Researcher: How does a nanobody grip a surface where greasy side chains lie among charged ones, spread over helix, strand and loop? Burying the first kind is favorable, while burying the second is costly without a partner. The target is DNA-directed RNA polymerase subunit K, from the TACK group.

Target sequence: MVRRAKRRKSKLSEGDLLGPKRLTKYERTRIIAFRAQQIAAGSPLFLKDDEIPEGVTDPVELAELELKLGRIPVKIVRRVLNRQVILDLDELID

Starting nanobody: EVQLVESGGGLVQPGGSLRLSCAASRFTLSDYLMYWVRQAPGKGLEWVSEINSIDGSTKYPDSVKGRFTISRDNAKNTLYLQMNSLRPEDTAVYYCAATDVDDGIIILFLNDYRGQGTLVTVSS

This is the structural model for those sequences.
């Protein structure tokens, strides 16, 4: 079942977001890297027991799965000059 | 050495209320993003509330919106979660956590300080 990207509509302008409406490649890479480091250090997974694939133990693969399933409770902080916003993934499209 | 200690969990009937507390030592809560996460038996972690250290604004997922209220008392360095209209699906271990917003990417619960949790059981 493919989720429709347009159902997570951002009602905020790029000025309100202090950046693009999409999660940037840099932001995505940082989320996965930071999360993989936590998993490698023994962090509990954000996956349900029945969502953890057999044979998948690589922290990067697990972090990517967590992100794909939308299970990482991540905040993205963007700053421009004296302004700051703290965003959820669902406030961004795609 | 930062410590967070949760309290206030227990057994309640559906429709009941509980207030959870999270006492912090060795840091000031107002400097951090503060939040609650929960883990039901056999389930993954679920974020259930947050309070923004800068403007005091709060956010909740749809599963608890209107029933849970996060608050803080900066003088007591304590975070609270008021839980009303409790349902059996709210049964979980509840954790409080704090994270520094300077990193630009914040993964709630894990790259910061957290408590050991307090059990809430909602059973008829």
């Amino acid at each position: 079942m493919v989720r429709r990207a347009k159902r997570r509509k951002s009602k905020l302008s790029e000025g309100d977001l202090l950046g693009p409406k999409r999660l940037t490649k840099y932001e995505r890479t940082r989320i996965i890297a930071f999360r993989a480091q936590q998993i490698a250090a023994g962090s509990p997974l954000f996956l349900k027991d029945d969502e953890i694939p057999e044979g998948v133990t690589d922290p990067v693969e697990l972090a990517e799965l967590e992100l794909k399933l939308g299970r990482i409770p991540v905040k993205i902080v963007r700053r421009v000059l004296n302004r700051q916003v703290i965003l959820d993934l669902d406030e961004l499209i795609d | 050495e930062v410590q967070l200690v949760e309290s206030g969990g227990g057994l309640v009937q559906p429709g009941g209320s509980l207030r959870l507390s999270c006492a912090a030592s060795r840091f000031t809560l107002s400097d951090y993003l503060m939040y609650w996460v929960r883990q039901a038996p056999g389930k993954g972690l679920e974020w259930v509330s947050e309070i923004n250290s800068i403007d005091g604004s709060t956010k909740y997922p749809d599963s608890v919106k209107g029933r849970f209220t996060i608050s803080r008392d900066n003088a007591k360095n304590t975070l609270y979660l008021q839980m009303n209209s409790l349902r059996p699906e709210d049964t979980a271990v509840y954790y409080c956590a704090a994270t520094d917003v300077d990193d630009g990417i914040i993964i709630l619960f894990l790259n910061d300080y957290r408590g050991q949790g307090t059990l809430v059981t909602v059973s008829s």

Modeller: The structures and outcomes here are all computed predictions, unverified by measurement. Numbering is sequential along each chain, with no antibody scheme. Each round is compared with the baseline, the best design so far. At first that is the starting nanobody, which cannot be placed reliably on the target.

Researcher: What does I105Y, in the binder's CDR3, do?

Modeller: The variant is predicted to bind more weakly, so Ile105 stays. Tyrosine is larger and more polar, but neither version has a dependable pose, so contacts cannot explain the difference.

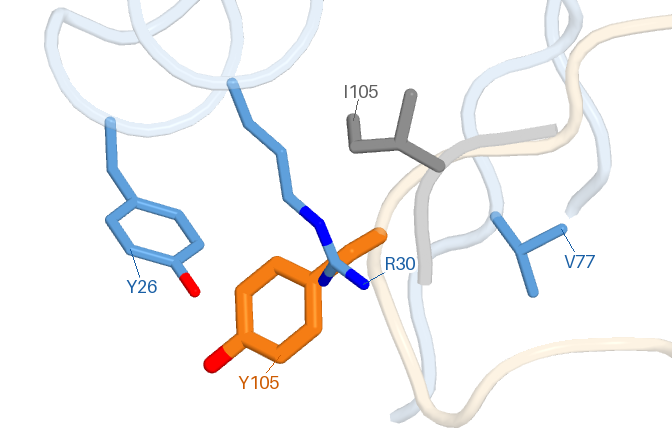
I105Y, with the old binder laid onto the new pose: old side chain gray, new one orange, and target Tyr26, Arg30 and Val77 blue. These views use one predicted model apiece and draw its polar contacts as dashes; the discussion ignores those that don't recur across predictions.

Researcher: And S53P, in CDR2?

Modeller: This one is predicted to bind more tightly and becomes the baseline. The complex now has a well-defined arrangement, with Pro53 against Ile86 on a target strand. Proline may help by stiffening the loop and offering a nonpolar ring, though there is no trustworthy serine pose for comparison.

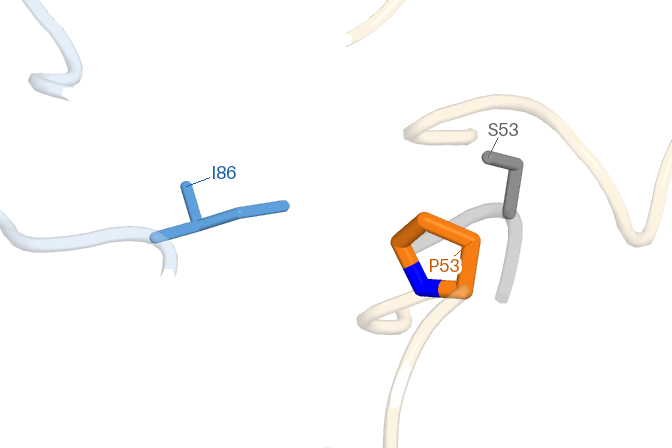
S53P beside target Ile86.

Researcher: What about L110F, in CDR3?

Modeller: Tighter binding is predicted, and Phe110 is carried forward. Leucine lies against the target's Gln38 and Phe46. Phenylalanine keeps both and reaches Ser43, while the binder's Phe109 also gains contact with Phe46. The broader ring probably covers this patch more fully.

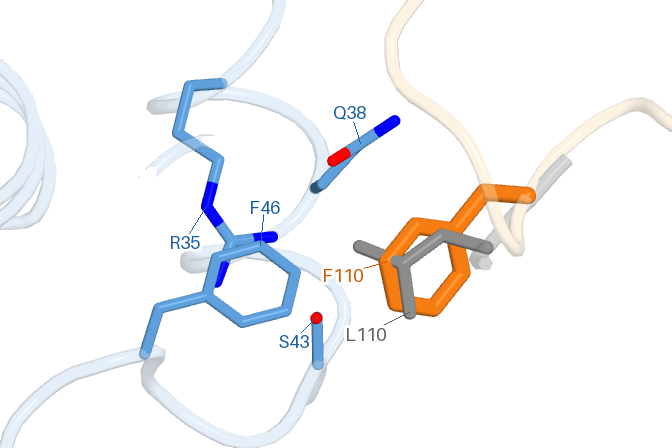
L110F with target Arg35, Gln38, Ser43 and Phe46.

Researcher: Suppose L33Y in CDR1 comes together with V101L in CDR3.

Modeller: The pair is predicted to bind far more weakly, and neither is kept. In the baseline, Leu33 rests on target Lys75 and Val101 on target Ile86; afterward, the binder has no reliable placement. Both swaps add bulk, so crowding is plausible, but their effects cannot be separated.

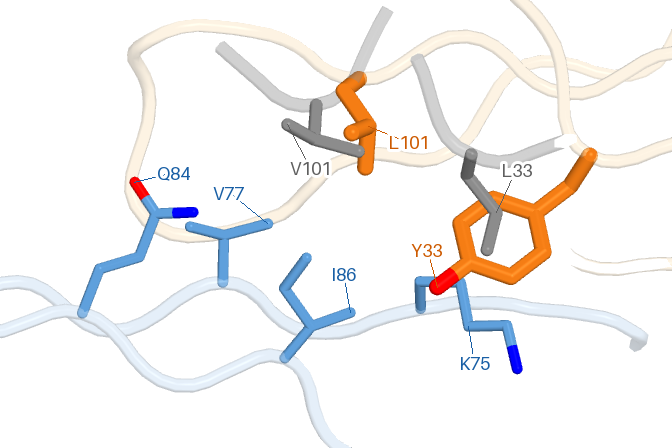
L33Y and V101L with target Lys75, Val77, Gln84 and Ile86.

Researcher: How does N111Y, in CDR3, fare?

Modeller: It is predicted to bind much more weakly, so Asn111 remains. Asparagine only grazes target Gln38, and tyrosine finds no lasting partner. The binder's Phe110 also loses target Phe46, which suggests that a residue with little contact of its own can affect how its neighbor sits.

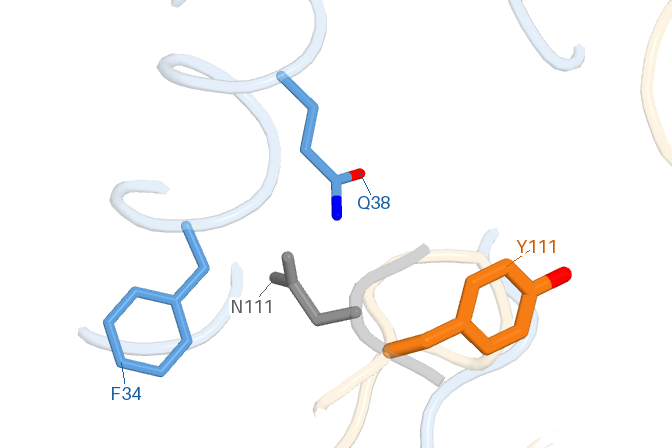
N111Y near target Phe34 and Gln38.

Researcher: Back in CDR1, what does L33R do alone?

Modeller: Predicted binding is far weaker, and the baseline stands. Leucine touches target Lys75, whereas the arginine variant has no convincing pose. A positive charge placed beside that lysine could be repelled, although bulk could also explain it, and would fit the tyrosine round too.

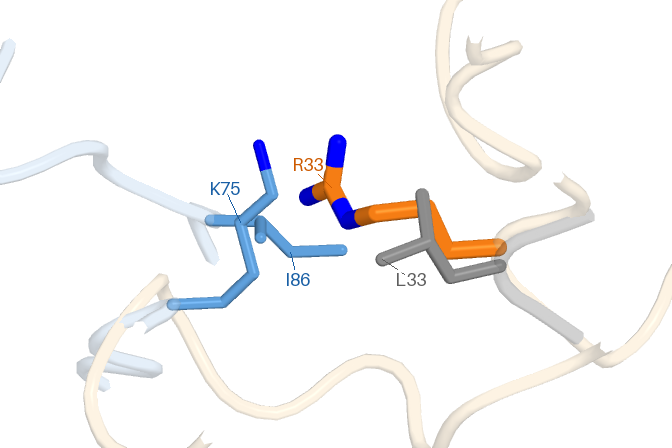
L33R laid onto the earlier design's pose, with target Lys75 and Ile86.

Researcher: What happens with I107D, in CDR3?

Modeller: The design is predicted to bind far more weakly and is set aside. Ile107 nestles between the target's helix, at Phe34, Arg35 and Gln38, and its Ile72, Pro73 and Val74. With aspartate, no dependable complex emerges. Stripping water from a carboxylate in this largely nonpolar pocket is probably too costly.

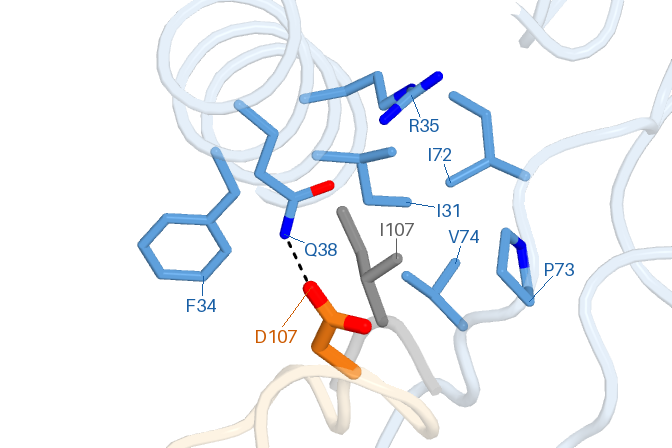
I107D among target Ile31, Phe34, Arg35, Gln38, Ile72, Pro73 and Val74.

Researcher: And E50Y, in CDR2?

Modeller: Much weaker binding is predicted, so Glu50 stays. It forms a salt bridge with target Lys75, despite lying near the target's similarly charged Asp88. Tyrosine leaves the pose uncertain, perhaps because it removes the charge pair while adding a large ring.

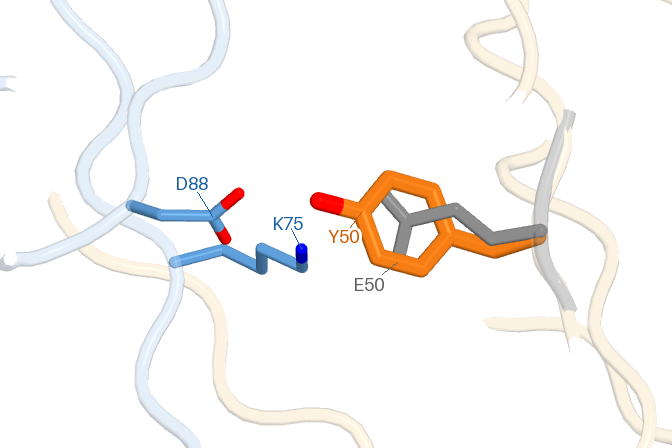
E50Y laid onto the earlier design's pose, with target Lys75 and Asp88.

Researcher: What about L108Y, in CDR3?

Modeller: That variant is predicted to bind far more weakly and is dropped. Leu108 makes a main-chain hydrogen bond with target Pro73 and lies across Pro73 and Lys75. Tyrosine could in principle make the same bond, yet the binder can no longer be placed with confidence, so the ring may not fit.

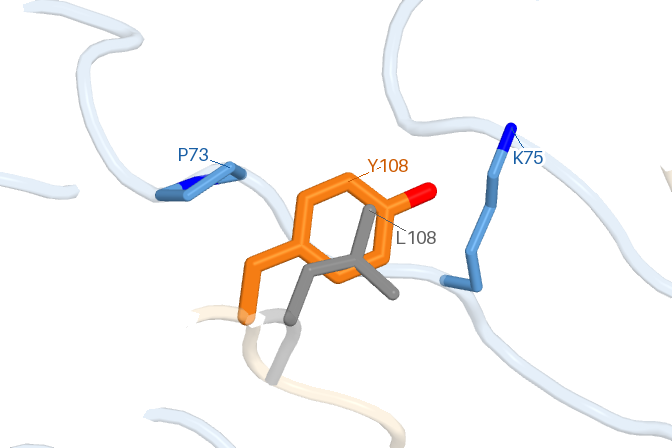
L108Y beside target Pro73 and Lys75.

Researcher: Take G104D and L108P together, both in CDR3.

Modeller: They give weaker predicted binding, and neither carries forward. Asp104 keeps glycine's backbone hydrogen bond with target Val77 and adds a salt bridge to Arg30. Pro108 still touches target Pro73, but loses Lys75 and the backbone bond, as expected of a residue with no amide hydrogen. The pose shifts, and among other changes the binder's Phe110 trades target Phe46 for Ala41. Proline is a reasonable suspect, but this round does not isolate it.

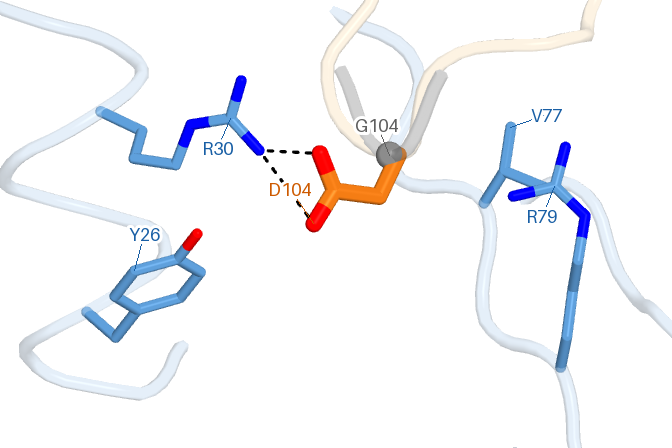
G104D with target Tyr26, Arg30, Val77 and Arg79.

Researcher: How about I54Y in CDR2 with D103S in CDR3?

Modeller: This combination is predicted to bind more tightly and is the new baseline. Ile54 lies along target Gln84, Val85 and Ile86; tyrosine exchanges Val85 for Val77 and hydrogen-bonds to Arg79. Asp103 only brushes target Arg30 and Val77, while Ser103 bonds to Arg30 through its backbone. The binder's Asn52 gains target Ile86, as its Leu33 and Val101 lose their packing. The new hydrogen bonds may outweigh those losses, but neither swap can take sole credit.

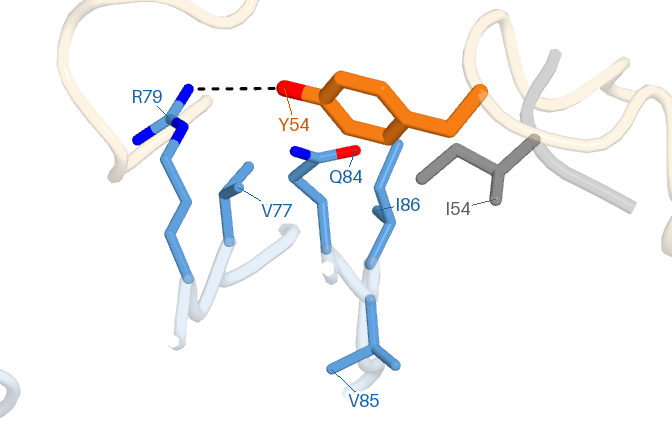
I54Y with target Val77, Arg79, Gln84, Val85 and Ile86.

Researcher: What does E50Q do in CDR2?

Modeller: It weakens predicted binding, so glutamate is retained. Gln50 hydrogen-bonds to target Lys75, replacing both a salt bridge and packing. Since the two side chains are nearly the same size, the charge pair seems worth more than any relief from repulsion by target Asp88.

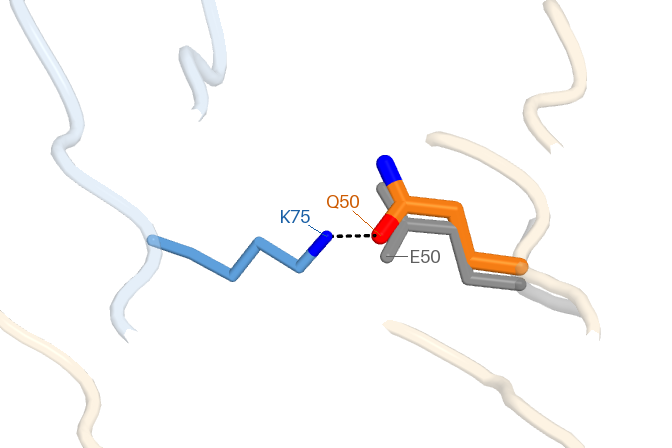
E50Q beside target Lys75.

Researcher: And Y54I in CDR2, combined with G104D in CDR3?

Modeller: Predicted binding is essentially unchanged, and the baseline stays. Ile54 keeps target Gln84 and Ile86 but gives up Val77 and the bond to Arg79. Asp104 adds packing and a salt bridge with target Arg30, while the binder's Ser103 and Ile105 lose their hold on that arginine. Gains and losses may simply cancel.

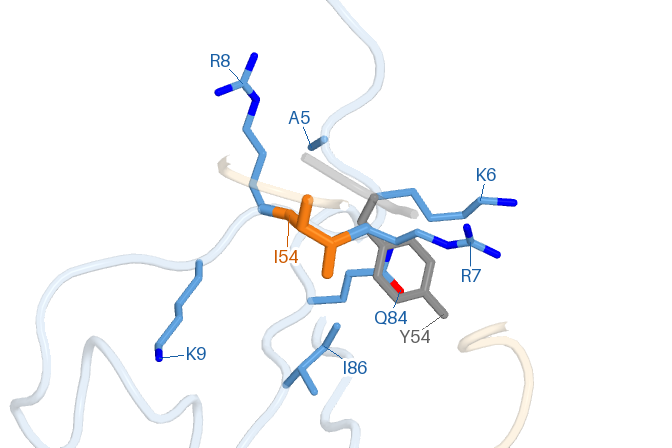
Y54I with target Gln84, Ile86 and the stretch from Ala5 to Lys9.

Researcher: What comes of S103E with F109P, both in CDR3?

Modeller: The result is predicted to bind far more weakly, so both are discarded. Glu103 makes the same backbone bond to target Arg30 as serine. Phe109 rests against target Phe46 and Pro73, whereas proline holds nothing steadily, and neighboring Phe110 loses target Pro44 and Phe46. A new salt bridge from binder Asp102 to target Arg79 apparently cannot compensate. Lost aromatic packing is a likely cause, though the swaps are not separated.

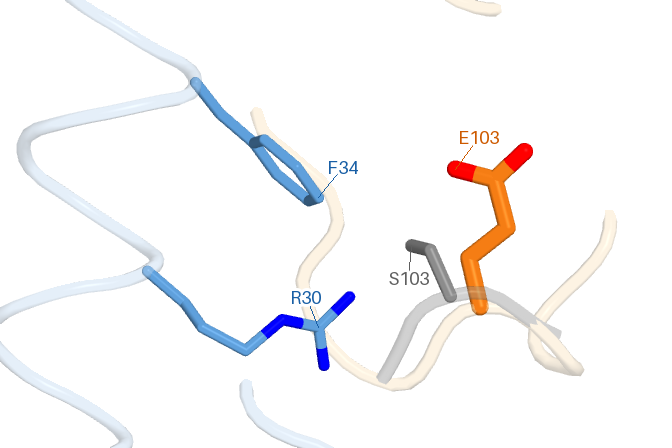
S103E near target Arg30 and Phe34.

Researcher: Suppose CDR3 takes S103D and G104D.

Modeller: It is then predicted to bind more tightly, and both swaps enter the baseline. Asp103 replaces serine's backbone bond with a salt bridge to target Arg30 and leans on Phe34. Asp104 also pairs with Arg30, preserving the backbone bond to Val77. The binder's Ile105 gains target Glu27, while its Tyr54 loses Val77. Two carboxylates around one arginine plausibly explain the gain, which belongs to the pair.

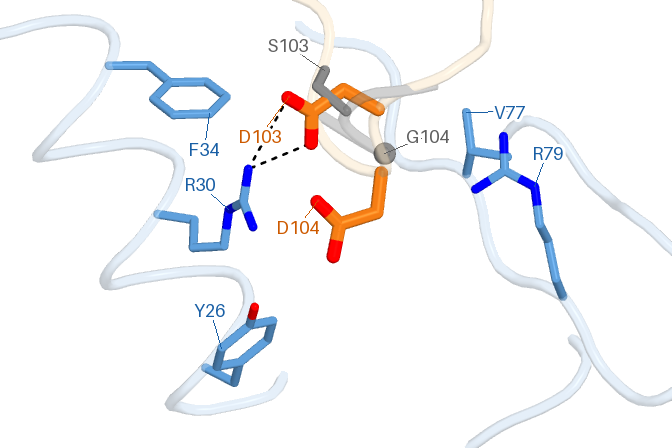
S103D and G104D with target Tyr26, Arg30, Phe34, Val77 and Arg79.

Researcher: What about K59R in CDR2 with F109M in CDR3?

Modeller: Weaker binding is predicted, and neither is adopted. Like lysine, Arg59 bonds to the backbone of target Ile86 and forms salt bridges with Asp88 and Glu91. It adds packing against Asp88 but brings its charge near target Lys75. Met109 merely skims the target's Phe46 and Pro73, which phenylalanine covers. Repulsion, looser packing or both could be responsible.

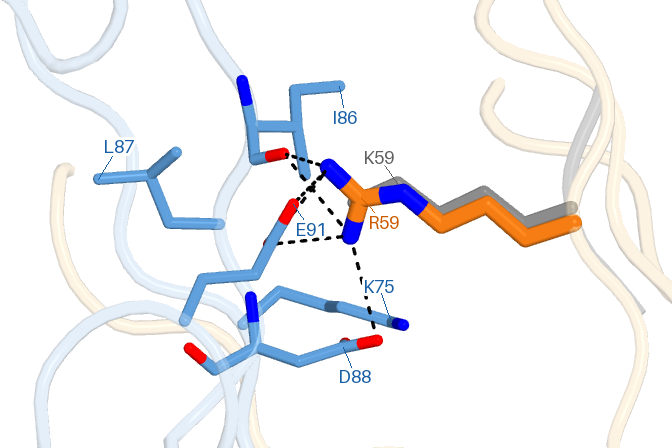
K59R with target Lys75, Ile86, Leu87, Asp88 and Glu91.

Researcher: How does I107S, in CDR3, turn out?

Modeller: It is predicted to bind much more weakly, so Ile107 stays. Serine hydrogen-bonds to target Gln38 but abandons isoleucine's packing in the pocket, and the binder's Ile105 loses target Glu27 and Ile76. Together with the aspartate result, this suggests that the pocket needs nonpolar bulk, and that avoiding charge is not enough.

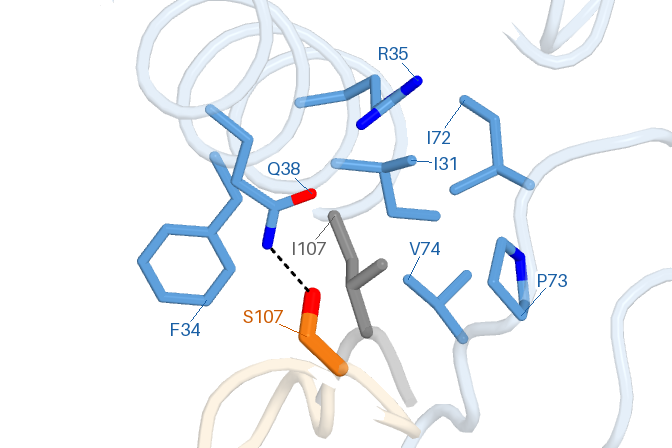
I107S among target Ile31, Phe34, Arg35, Gln38, Ile72, Pro73 and Val74.

Researcher: And E50Y in CDR2 alongside F110Q in CDR3?

Modeller: Predicted binding is far weaker, leaving the baseline as it is. Tyr50 lies against target Lys75, Ile86 and Asp88 and hydrogen-bonds to Asp88, but the salt bridge is gone. Gln110 keeps phenylalanine's contact with target Gln38 and bonds to Ser43. The added contacts do not explain the drop. Losing the charge pair would fit the other Glu50 swaps, though F110Q may contribute.

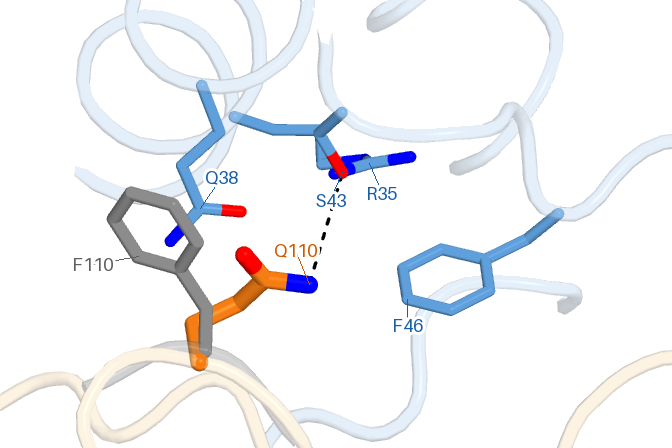
F110Q with target Arg35, Gln38, Ser43 and Phe46.

Researcher: What of N52Y in CDR2 with L108F in CDR3?

Modeller: This variant is predicted to bind far more weakly and is not kept. In the baseline, Asn52 lightly touches target Ile86 and Leu108 sits on target Pro73 and Lys75. With both rings present, the pose is unresolved. A poor aromatic fit at 108 would agree with L108Y, but Tyr52 could also interfere.

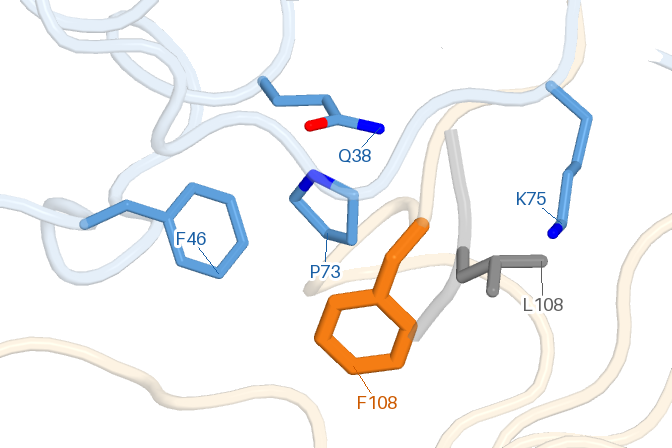
L108F with target Gln38, Phe46, Pro73 and Lys75.

Researcher: Which design ranks best overall?

Modeller: The one carrying S53P, I54Y, G104D and L110F, with position 103 back at its starting aspartate. It is predicted to bind far more tightly than the start, with a confidently modelled interface.

Final sequence: EVQLVESGGGLVQPGGSLRLSCAASRFTLSDYLMYWVRQAPGKGLEWVSEINPYDGSTKYPDSVKGRFTISRDNAKNTLYLQMNSLRPEDTAVYYCAATDVDDDIIILFFNDYRGQGTLVTVSS

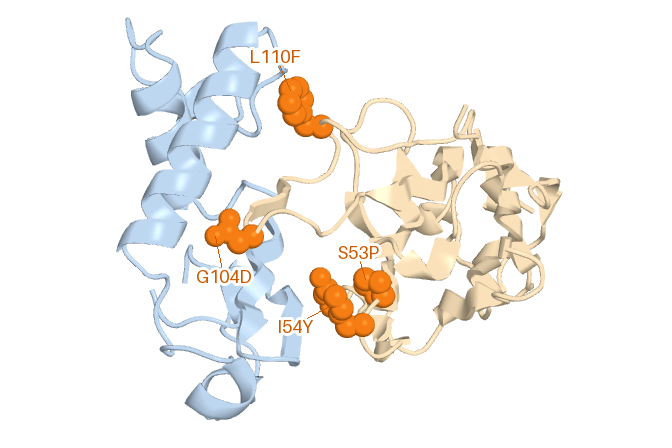
The whole final complex, with the target pale blue, the binder pale orange and side chains that differ from the start as orange spheres.

Researcher: So what does this target want from a binder?

Modeller: The predictions favor a CDR3 that runs along the target's strand, with binder residues 104, 106 and 108 making backbone hydrogen bonds to target Val77, Lys75 and Pro73. Its side chains supply nonpolar packing: Ile105 against the helix, Ile107 in the pocket, leucine at 108, and phenylalanines at 109 and 110.

Around that core, they favor complementary charges: binder Asp103 and Asp104 for target Arg30, binder Glu50 for target Lys75, and binder Lys59 for target Asp88 and Glu91. In CDR2, Pro53 and Tyr54 cover target Ile86, and the tyrosine also bonds to Arg79. The preferences at 54, 59, 103, 104 and 109 rest on paired swaps, so they are less certain.

The predictions argue against polar residues at binder position 107, losing the negative charge at 50, arginine at 33, and tyrosine at 108 or 111. More tentatively, they also disfavor tyrosine at 105 and proline at 108 or 109.